# Reading a nanobody interface on a class II aldolase domain

The target is a class II aldolase/adducin N-terminal domain-containing protein from Alkalispirochaeta, and the sequence used here may be just one domain of it.

Target sequence: MLLVMNMEGDVLEGEGRPSTEYKLHREVYRRRSDITAVIHAHPPKAVAFTIAGRRLDTGLLPECVVTLGNVPVAPYALPGTEALPRSMTELICLSDVVLLARHGSVTAGTSLGEAFKKLEKLEQCAQIQLYAEALGGPKPFSSREIADLEGLRGHYGVNSRTMSFGEA

The binder is a 117-residue nanobody (VHH). Both chains are numbered sequentially, without an antibody numbering scheme.

Starting design: QVQLQESGGGLVQPGGSLRLSCAASGSISSFYFMGWYRQAPGKQRELVAAITEGYPNAYADSVKGRFTISRDNAKNTVYLQMNSLKPEDTAVYYCTAVSAEDGEEYWGQGTQVTVSS

The two are predicted to dock like this:
């Protein structure tokens, strides 16, 4: 029987849920007081980039630049251990969306719908990049085009925390 | 075991500058994340600046353009150059680092920065 503190015990969604997913959700809520929904998933196309050593480039699509930003990848950590939530602790402070190398993703939002939409966009961006690679490779936006898109986030009502793409 | 030691805090007048240093010592010498947090009395701790290996440096909006984070990998030291300081920057500043070797997060004990005339 776990001796559960009020905060940790009160956030369990399912009774007797002993998964790594719980620890990932708890770590996000501990670090991000503005977040009320967290999804951990295993999007195969996005995860494939972390296995192949290839960068998933969310800067290829306007919607992904605006919604996801530059998506960080937490280094590999042994699943089922405390190392896994700790591997993403600082990254989730910088970005609502984090990939976990060779494992999955974490998306955060102010509603479950918002967090799910970010997950859908993440996998969609990965899928489109795979298609673009098969068609001869993607042609990225210029640095100015990326900066213009990043500057539009407020106009689209996007309040997501994102990492920038920096200057090319 | 890793220990983080902050230095460079103190009292400075508005408009002044300070440079914070955070030296990492111990058996672990590789960090994929190094950053600075601050906490003012009665407020939540907030990220100020961060270096994540392979990504552009990150800054809080309130310090962007005034603060610069940098690192010296040979010394396992991260710096925070703070220019054009304002009374609102008054806080205890904490260094943190995450090891690439074991995934553990380490924190310093903090250094006080006070901006007052």
């Amino acid at each position: 029987m776990l001796l559960v503190m009020n905060m940790e015990g009160d956030v369990l969604e399912g009774e007797g849920r002993p998964s790594t997913e719980y620890k990932l959700h708890r770590e996000v809520y501990r670090r991000r007081s503005d977040i009320t929904a967290v999804i951990h998933a295993h999007p195969p196309k996005a995860v494939a980039f972390t296995i192949a050593g290839r960068r998933l480039d969310t800067g290829l699509l306007p919607e992904c630049v605006v919604t996801l930003g530059n998506v960080p990848v937490a280094p590999y950590a042994l699943p089922g251990t405390e190392a896994l939530p700790r591997s993403m602790t600082e990254l989730i402070c910088l970005s609502d969306v984090v990939l976990l190398a060779r494992h999955g993703s974490v998306t955060a939002g102010t509603s479950l719908g918002e967090a799910f939409k970010k997950l859908e966009k993440l996998e969609q961006c990965a899928q489109i990049q795979l298609y673009a690679e098969a068609l001869g490779g993607p042609k990225p936006f210029s640095s100015r085009e990326i900066a213009d898109l990043e500057g539009l986030r407020g106009h689209y009502g996007v309040n997501s925390r994102t990492m920038s793409f920096g200057e090319a | 075991q890793v220990q983080l030691q902050e230095s460079g805090g103190g009292l400075v007048q508005p408009g002044g500058s300070l440079r914070l240093s955070c030296a990492a010592s111990g058996s672990i010498s590789s960090f994929y994340f190094m950053g600075w947090y601050r906490q003012a009395p009665g407020k939540q701790r907030e990220l100020v600046a961060a270096i994540t290996e392979g990504y552009p440096n990150a800054y809080a909006d309130s310090v962007k353009g005034r603060f610069t984070i940098s690192r010296d990998n040979a010394k396992n030291t991260v710096y925070l150059q703070m220019n054009s300081l304002k009374p609102e920057d008054t806080a205890v500043y904490y260094c943190t680092a995450v090891s690439a070797e074991d995934g553990e997060e380490y924190w310093g004990q903090g250094t006080q920065v006070t901006v007052s005339s």

The site on the target combines helical residues, including R31, R86, S87, E90, L91 and L94, with loops carrying R55, N70 to A77 and M163 to G166. Every structure and every change in binding described here is a prediction, with no measurement behind it. Each variant is built on the current lead and compared with it, beginning with the starting design.

## 1. Positions 32, 33 and 103

Q: What happens with Y to D at position 32, F to Y at position 33 and G to E at position 103?

A: The combination is expected to reduce affinity sharply, and the starting design stays. In that design, CDR1 residue Y32 rests on target P75 and L91 and hydrogen-bonds to the backbone of target S87. Binder F33 lies against target E90, while G103 in CDR3 grazes target R86.

The variant has no reliable modelled pose. Losing a ring and adding two acids near target E90 could be costly, but no substitution can be singled out.

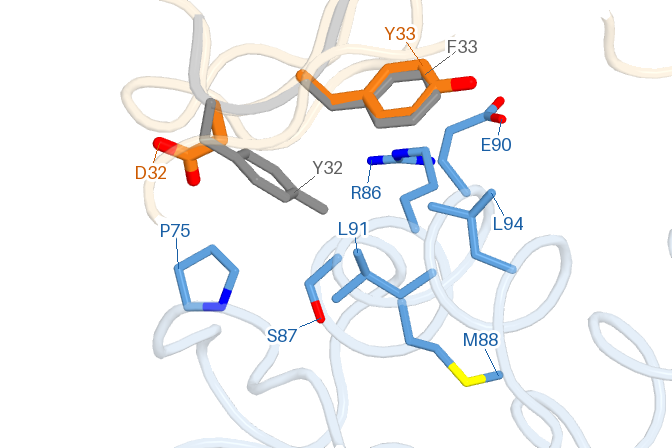
Y to D at position 32 and F to Y at position 33, laid onto the earlier pose near target P75, S87, E90 and L91, with old side chains gray, new ones orange and target residues blue. Only one of the repeated predictions is pictured each time, with dashes for its possible hydrogen bonds; the description keeps to bonds found in a majority of the models.

## 2. Positions 52, 55 and 56

Q: How does CDR2 respond to T to G at position 52, Y to S at position 55 and P to F at position 56?

A: These substitutions are expected to reduce affinity and are dropped. Beforehand, binder T52 skims target L91, L94 and M163, binder Y55 lies across target R55, N70, P72 and M163, and binder P56 meets target G166. The variant cannot be placed with confidence. Adding a glycine and removing a proline may loosen the loop.

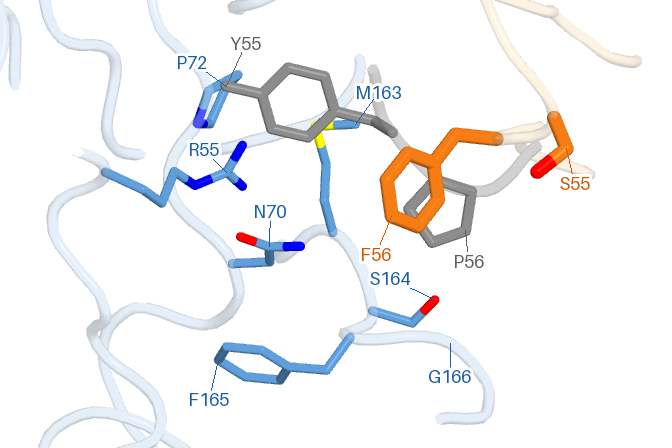
P to F at position 56 and Y to S at position 55, laid onto the earlier pose near target R55, N70, P72 and M163 to G166.

## 3. Position 52

Q: What does T to V at position 52 do?

A: It is expected to enhance affinity greatly, and this variant becomes the current lead. Where threonine only brushed the target, valine settles against target L91 and M163. The two side chains are nearly the same shape, but valine has a methyl in place of the hydroxyl, which probably suits these nonpolar neighbours better.

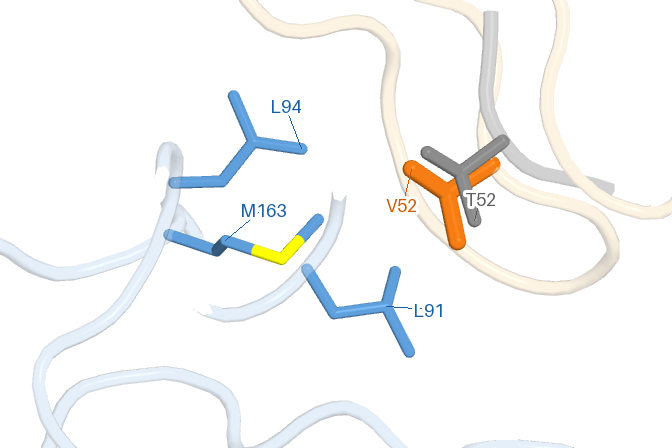
T to V at position 52, with target L91, L94 and M163.

## 4. Positions 33, 50 and 98

Q: What about F to N at position 33, A to L at position 50 and V to Q at position 98?

A: Together they are expected to reduce affinity substantially, so the current lead stands. In the lead, binder F33 and V98 both contact target E90, F33 also reaches target L94, and binder A50 lightly touches that leucine. No dependable pose emerges for the variant. Polar amides replacing nonpolar side chains, or crowding at position 50, might be responsible.

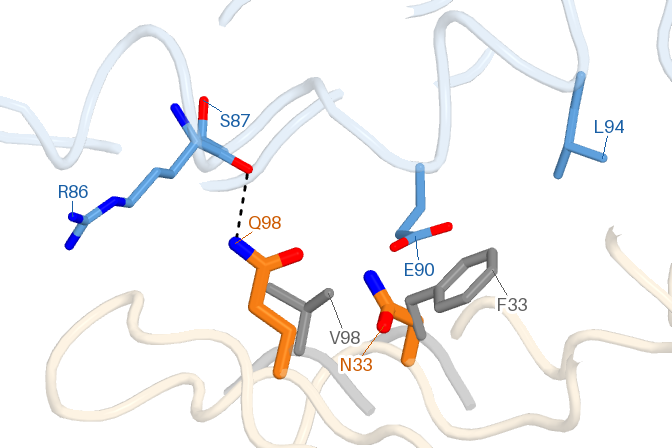
V to Q at position 98 and F to N at position 33, with target R86, S87, E90 and L94.

## 5. Position 103

Q: What follows from G to I at position 103?

A: This substitution is expected to enhance affinity by a wide margin and joins the current lead. Glycine, with no side chain, hardly reaches target R86. Isoleucine nestles against target A77, A83, R86 and S87, and its backbone hydrogen-bonds to R86. Nearby, binder A100 gains contact with target P75. The likely explanation is that a branched hydrocarbon covers surface that glycine leaves bare.

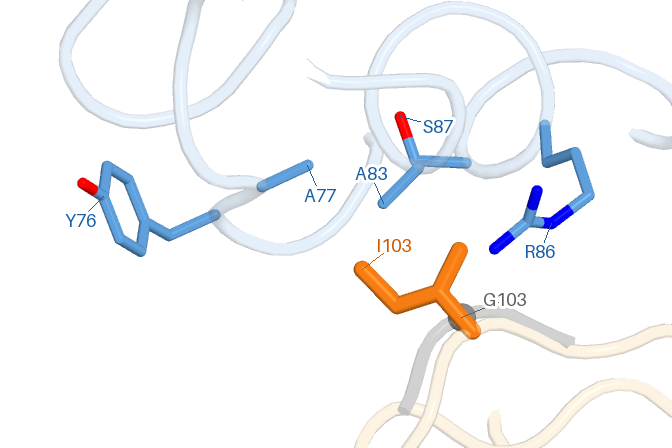
G to I at position 103, with target Y76, A77, A83, R86 and S87.

## 6. Position 52

Q: How does V to I at position 52 fare?

A: Isoleucine is expected to reduce affinity, and valine stays. The side chain trades its packing on target L91 and M163 for contact with target L94, while binder Y32 stops packing on target S87. One extra carbon seems enough to disturb the fit.

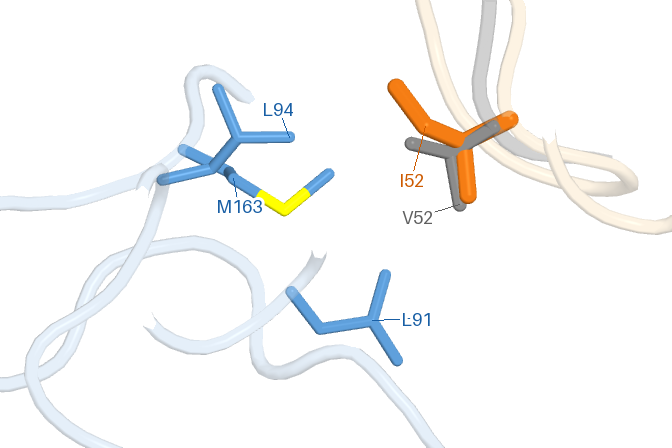
V to I at position 52, with target L91, L94 and M163.

## 7. Positions 54, 56 and 104

Q: What comes of G to W at position 54, P to V at position 56 and E to W at position 104?

A: The set is expected to reduce affinity markedly and is not kept. In the current lead, the backbone of binder G54 hydrogen-bonds to target R55, binder P56 rests on target F165, G166 and E167, and binder E104 forms a salt bridge with target R86. The variant's pose is uncertain. Two bulky tryptophans and the lost charge are plausible causes, though their effects cannot be separated.

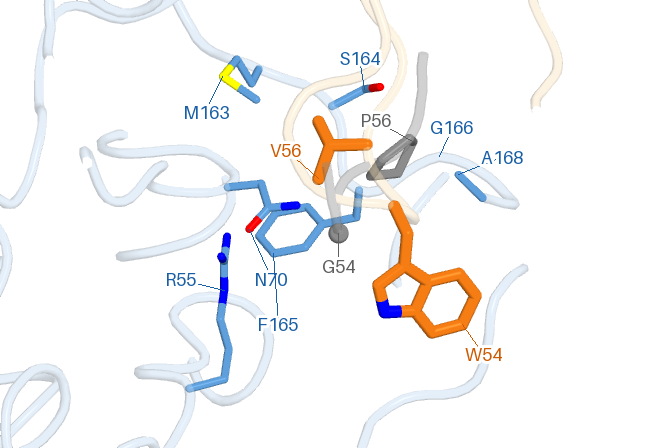
P to V at position 56 and G to W at position 54, with target R55, N70 and M163 to G166.

## 8. Positions 34, 98 and 105

Q: What is the effect of M to T at position 34, V to I at position 98 and E to Y at position 105?

A: The trio is expected to enhance affinity, and all three enter the current lead. Binder E105 places a negative charge close to target E90. Tyrosine removes that pairing, hydrogen-bonds to E90 and packs on both it and target R86. Binder I98 presses on target E90, which valine only grazed, while position 34 makes no lasting contact in either form. Binder Y32 loses its contact with target L91.

Relief of charge repulsion is an appealing explanation, but the credit belongs to the group.

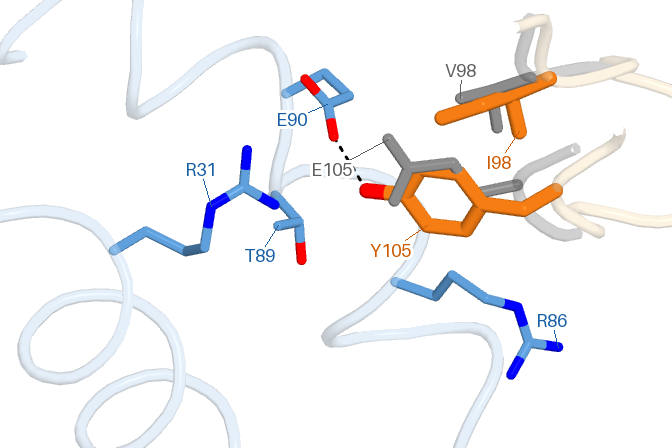
E to Y at position 105 and V to I at position 98, with target R31, R86, T89 and E90.

## 9. Position 32

Q: What does Y to Q at position 32 change?

A: It is expected to reduce affinity heavily, so tyrosine remains. Glutamine still touches target P75 and picks up target L91, but it loses both the packing on target S87 and the hydrogen bond to that residue's backbone. A rigid ring tipped with a hydroxyl appears to do a job that a flexible amide cannot.

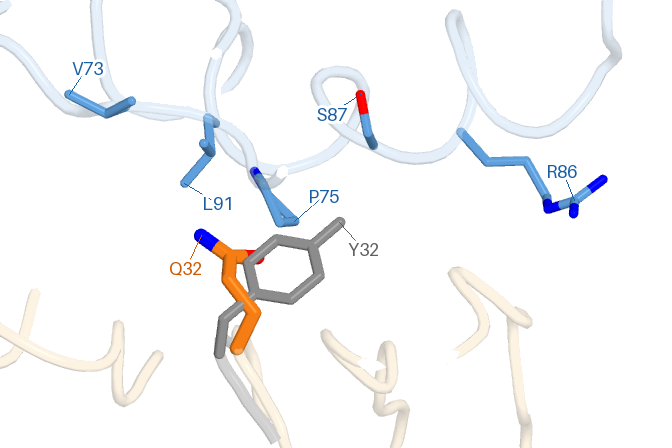
Y to Q at position 32, with target P75, S87 and L91.

## 10. Position 52

Q: How does V to Y at position 52 compare?

A: Tyrosine is expected to reduce affinity considerably, and the current lead holds. It keeps target L91 and M163, adds target P72 and hydrogen-bonds to the backbone of target V73. Binder Y55 also gains a hydrogen bond to target R55.

These gains do not explain the outcome. As with isoleucine, binder Y32 loses its packing on target S87, hinting that extra bulk here shifts the neighbouring loop.

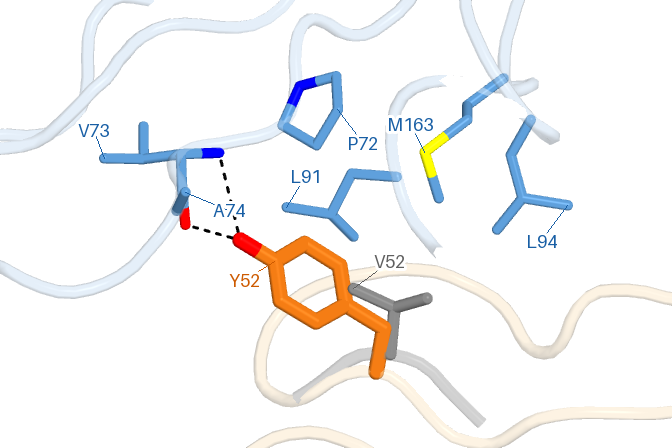
V to Y at position 52, with target P72, V73, L91 and M163.

## 11. Position 33

Q: What happens with F to E at position 33?

A: Glutamate is expected to reduce affinity steeply and is discarded. Phenylalanine lies against target E90, whereas the variant has no trustworthy pose. Removing the ring and putting an acid beside another acid probably both count against it.

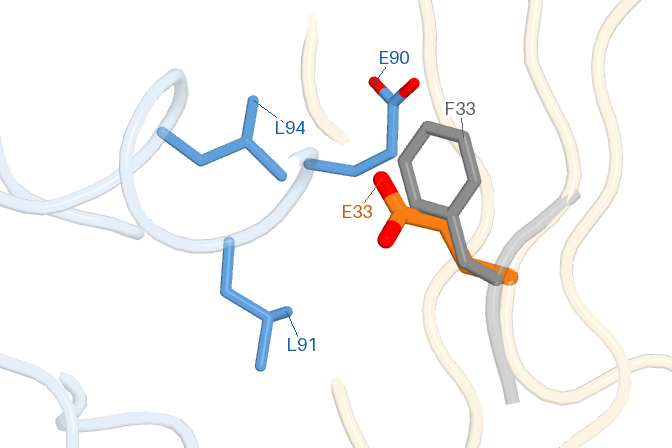
F to E at position 33, with target E90, L91 and L94.

## 12. Position 55

Q: What about Y to V at position 55?

A: Affinity is expected to stay about the same, and the current lead keeps its tyrosine. Valine retains target N70 and M163 but gives up target R55, V71 and P72, along with hydrogen bonds to the backbone of target V71 and V73. Framework residue Y37 also loses its hydrogen bond to target R31. The contacts alone do not reveal why so much can go with so little effect.

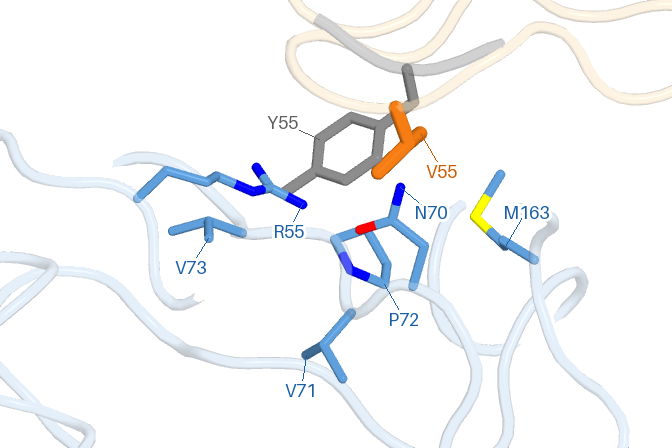
Y to V at position 55, with target R55, N70 to V73 and M163.

## 13. Position 104

Q: What results from E to Y at position 104?

A: The substitution is expected to reduce affinity, so glutamate stays. The salt bridge to target R86 disappears, and tyrosine finds no steady partner. Elsewhere, binder Y32 touches target L91, binder Y55 hydrogen-bonds to target R55, and the backbone of binder D102 hydrogen-bonds to target R86. These apparently fail to make up for the charge pair.

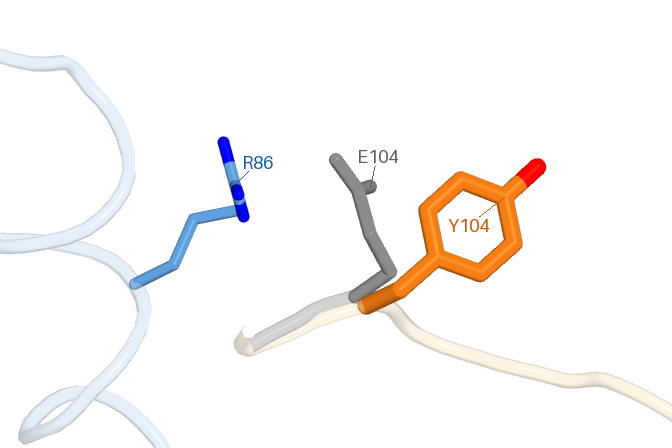
E to Y at position 104, with target R86.

## 14. Position 58

Q: How does A to S at position 58 fare?

A: It is expected to leave affinity essentially unchanged, and the current lead keeps alanine. Both small side chains rest on target L94, so the added hydroxyl seems to be tolerated without contributing much.

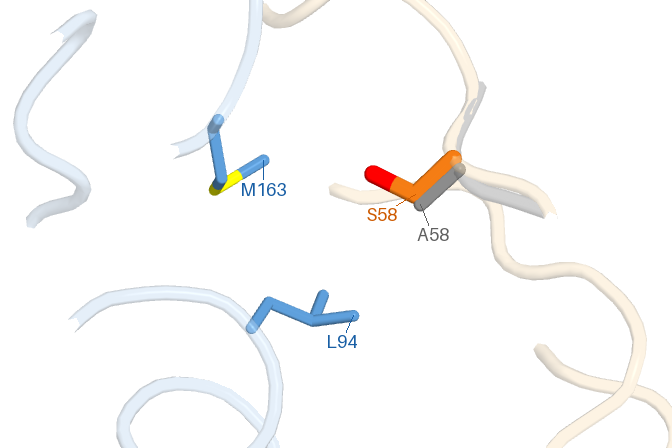
A to S at position 58, with target L94 and M163.

## 15. Position 33

Q: What does F to H at position 33 do?

A: Histidine is expected to reduce affinity strongly, and phenylalanine is retained. The new ring still lies on target E90, and binder Y32 gains target L91, so the contacts offer no clear cause. Taken with the glutamate variant, this suggests a preference for a nonpolar ring.

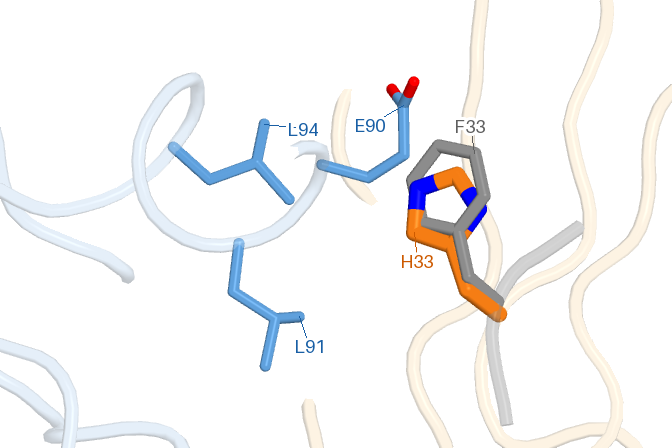
F to H at position 33, with target E90, L91 and L94.

## The final design

The best design overall is variant 8, which is expected to enhance affinity greatly over the start and has a confidently predicted interface. It carries M to T at position 34, T to V at position 52, V to I at position 98, G to I at position 103 and E to Y at position 105.

Final design: QVQLQESGGGLVQPGGSLRLSCAASGSISSFYFTGWYRQAPGKQRELVAAIVEGYPNAYADSVKGRFTISRDNAKNTVYLQMNSLKPEDTAVYYCTAISAEDIEYYWGQGTQVTVSS

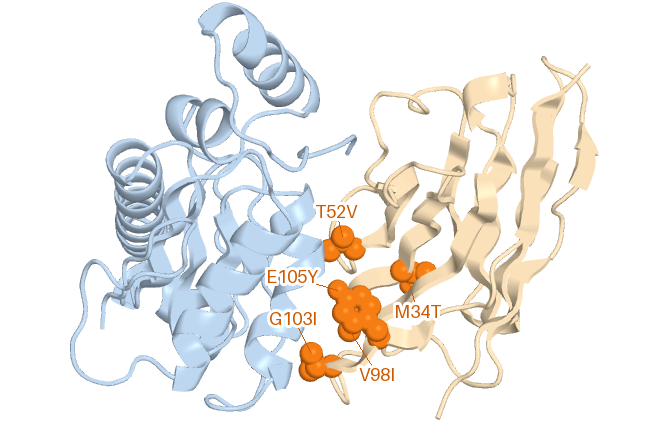
The whole final complex, with the target pale blue, the binder pale orange and side chains that differ from the start as orange spheres.

## What this target wants

The predictions favor close coverage of the target helix from A83 to L94. On the binder, that means tyrosine at position 32 to reach the backbone of target S87, phenylalanine at 33 against target E90, and a small nonpolar valine at 52 against target L91 and M163. In CDR3, they favor isoleucine at 103 and an acid at 104 to pair with target R86. Binder I98 and Y105 also meet target E90, though they are supported only together with T34.

Binder positions 55 and 58 look more forgiving, accepting valine and serine respectively. The predictions argue against extra bulk at 52, polar or acidic replacements for F33, and giving up either the tyrosine at 32 or the salt bridge at 104.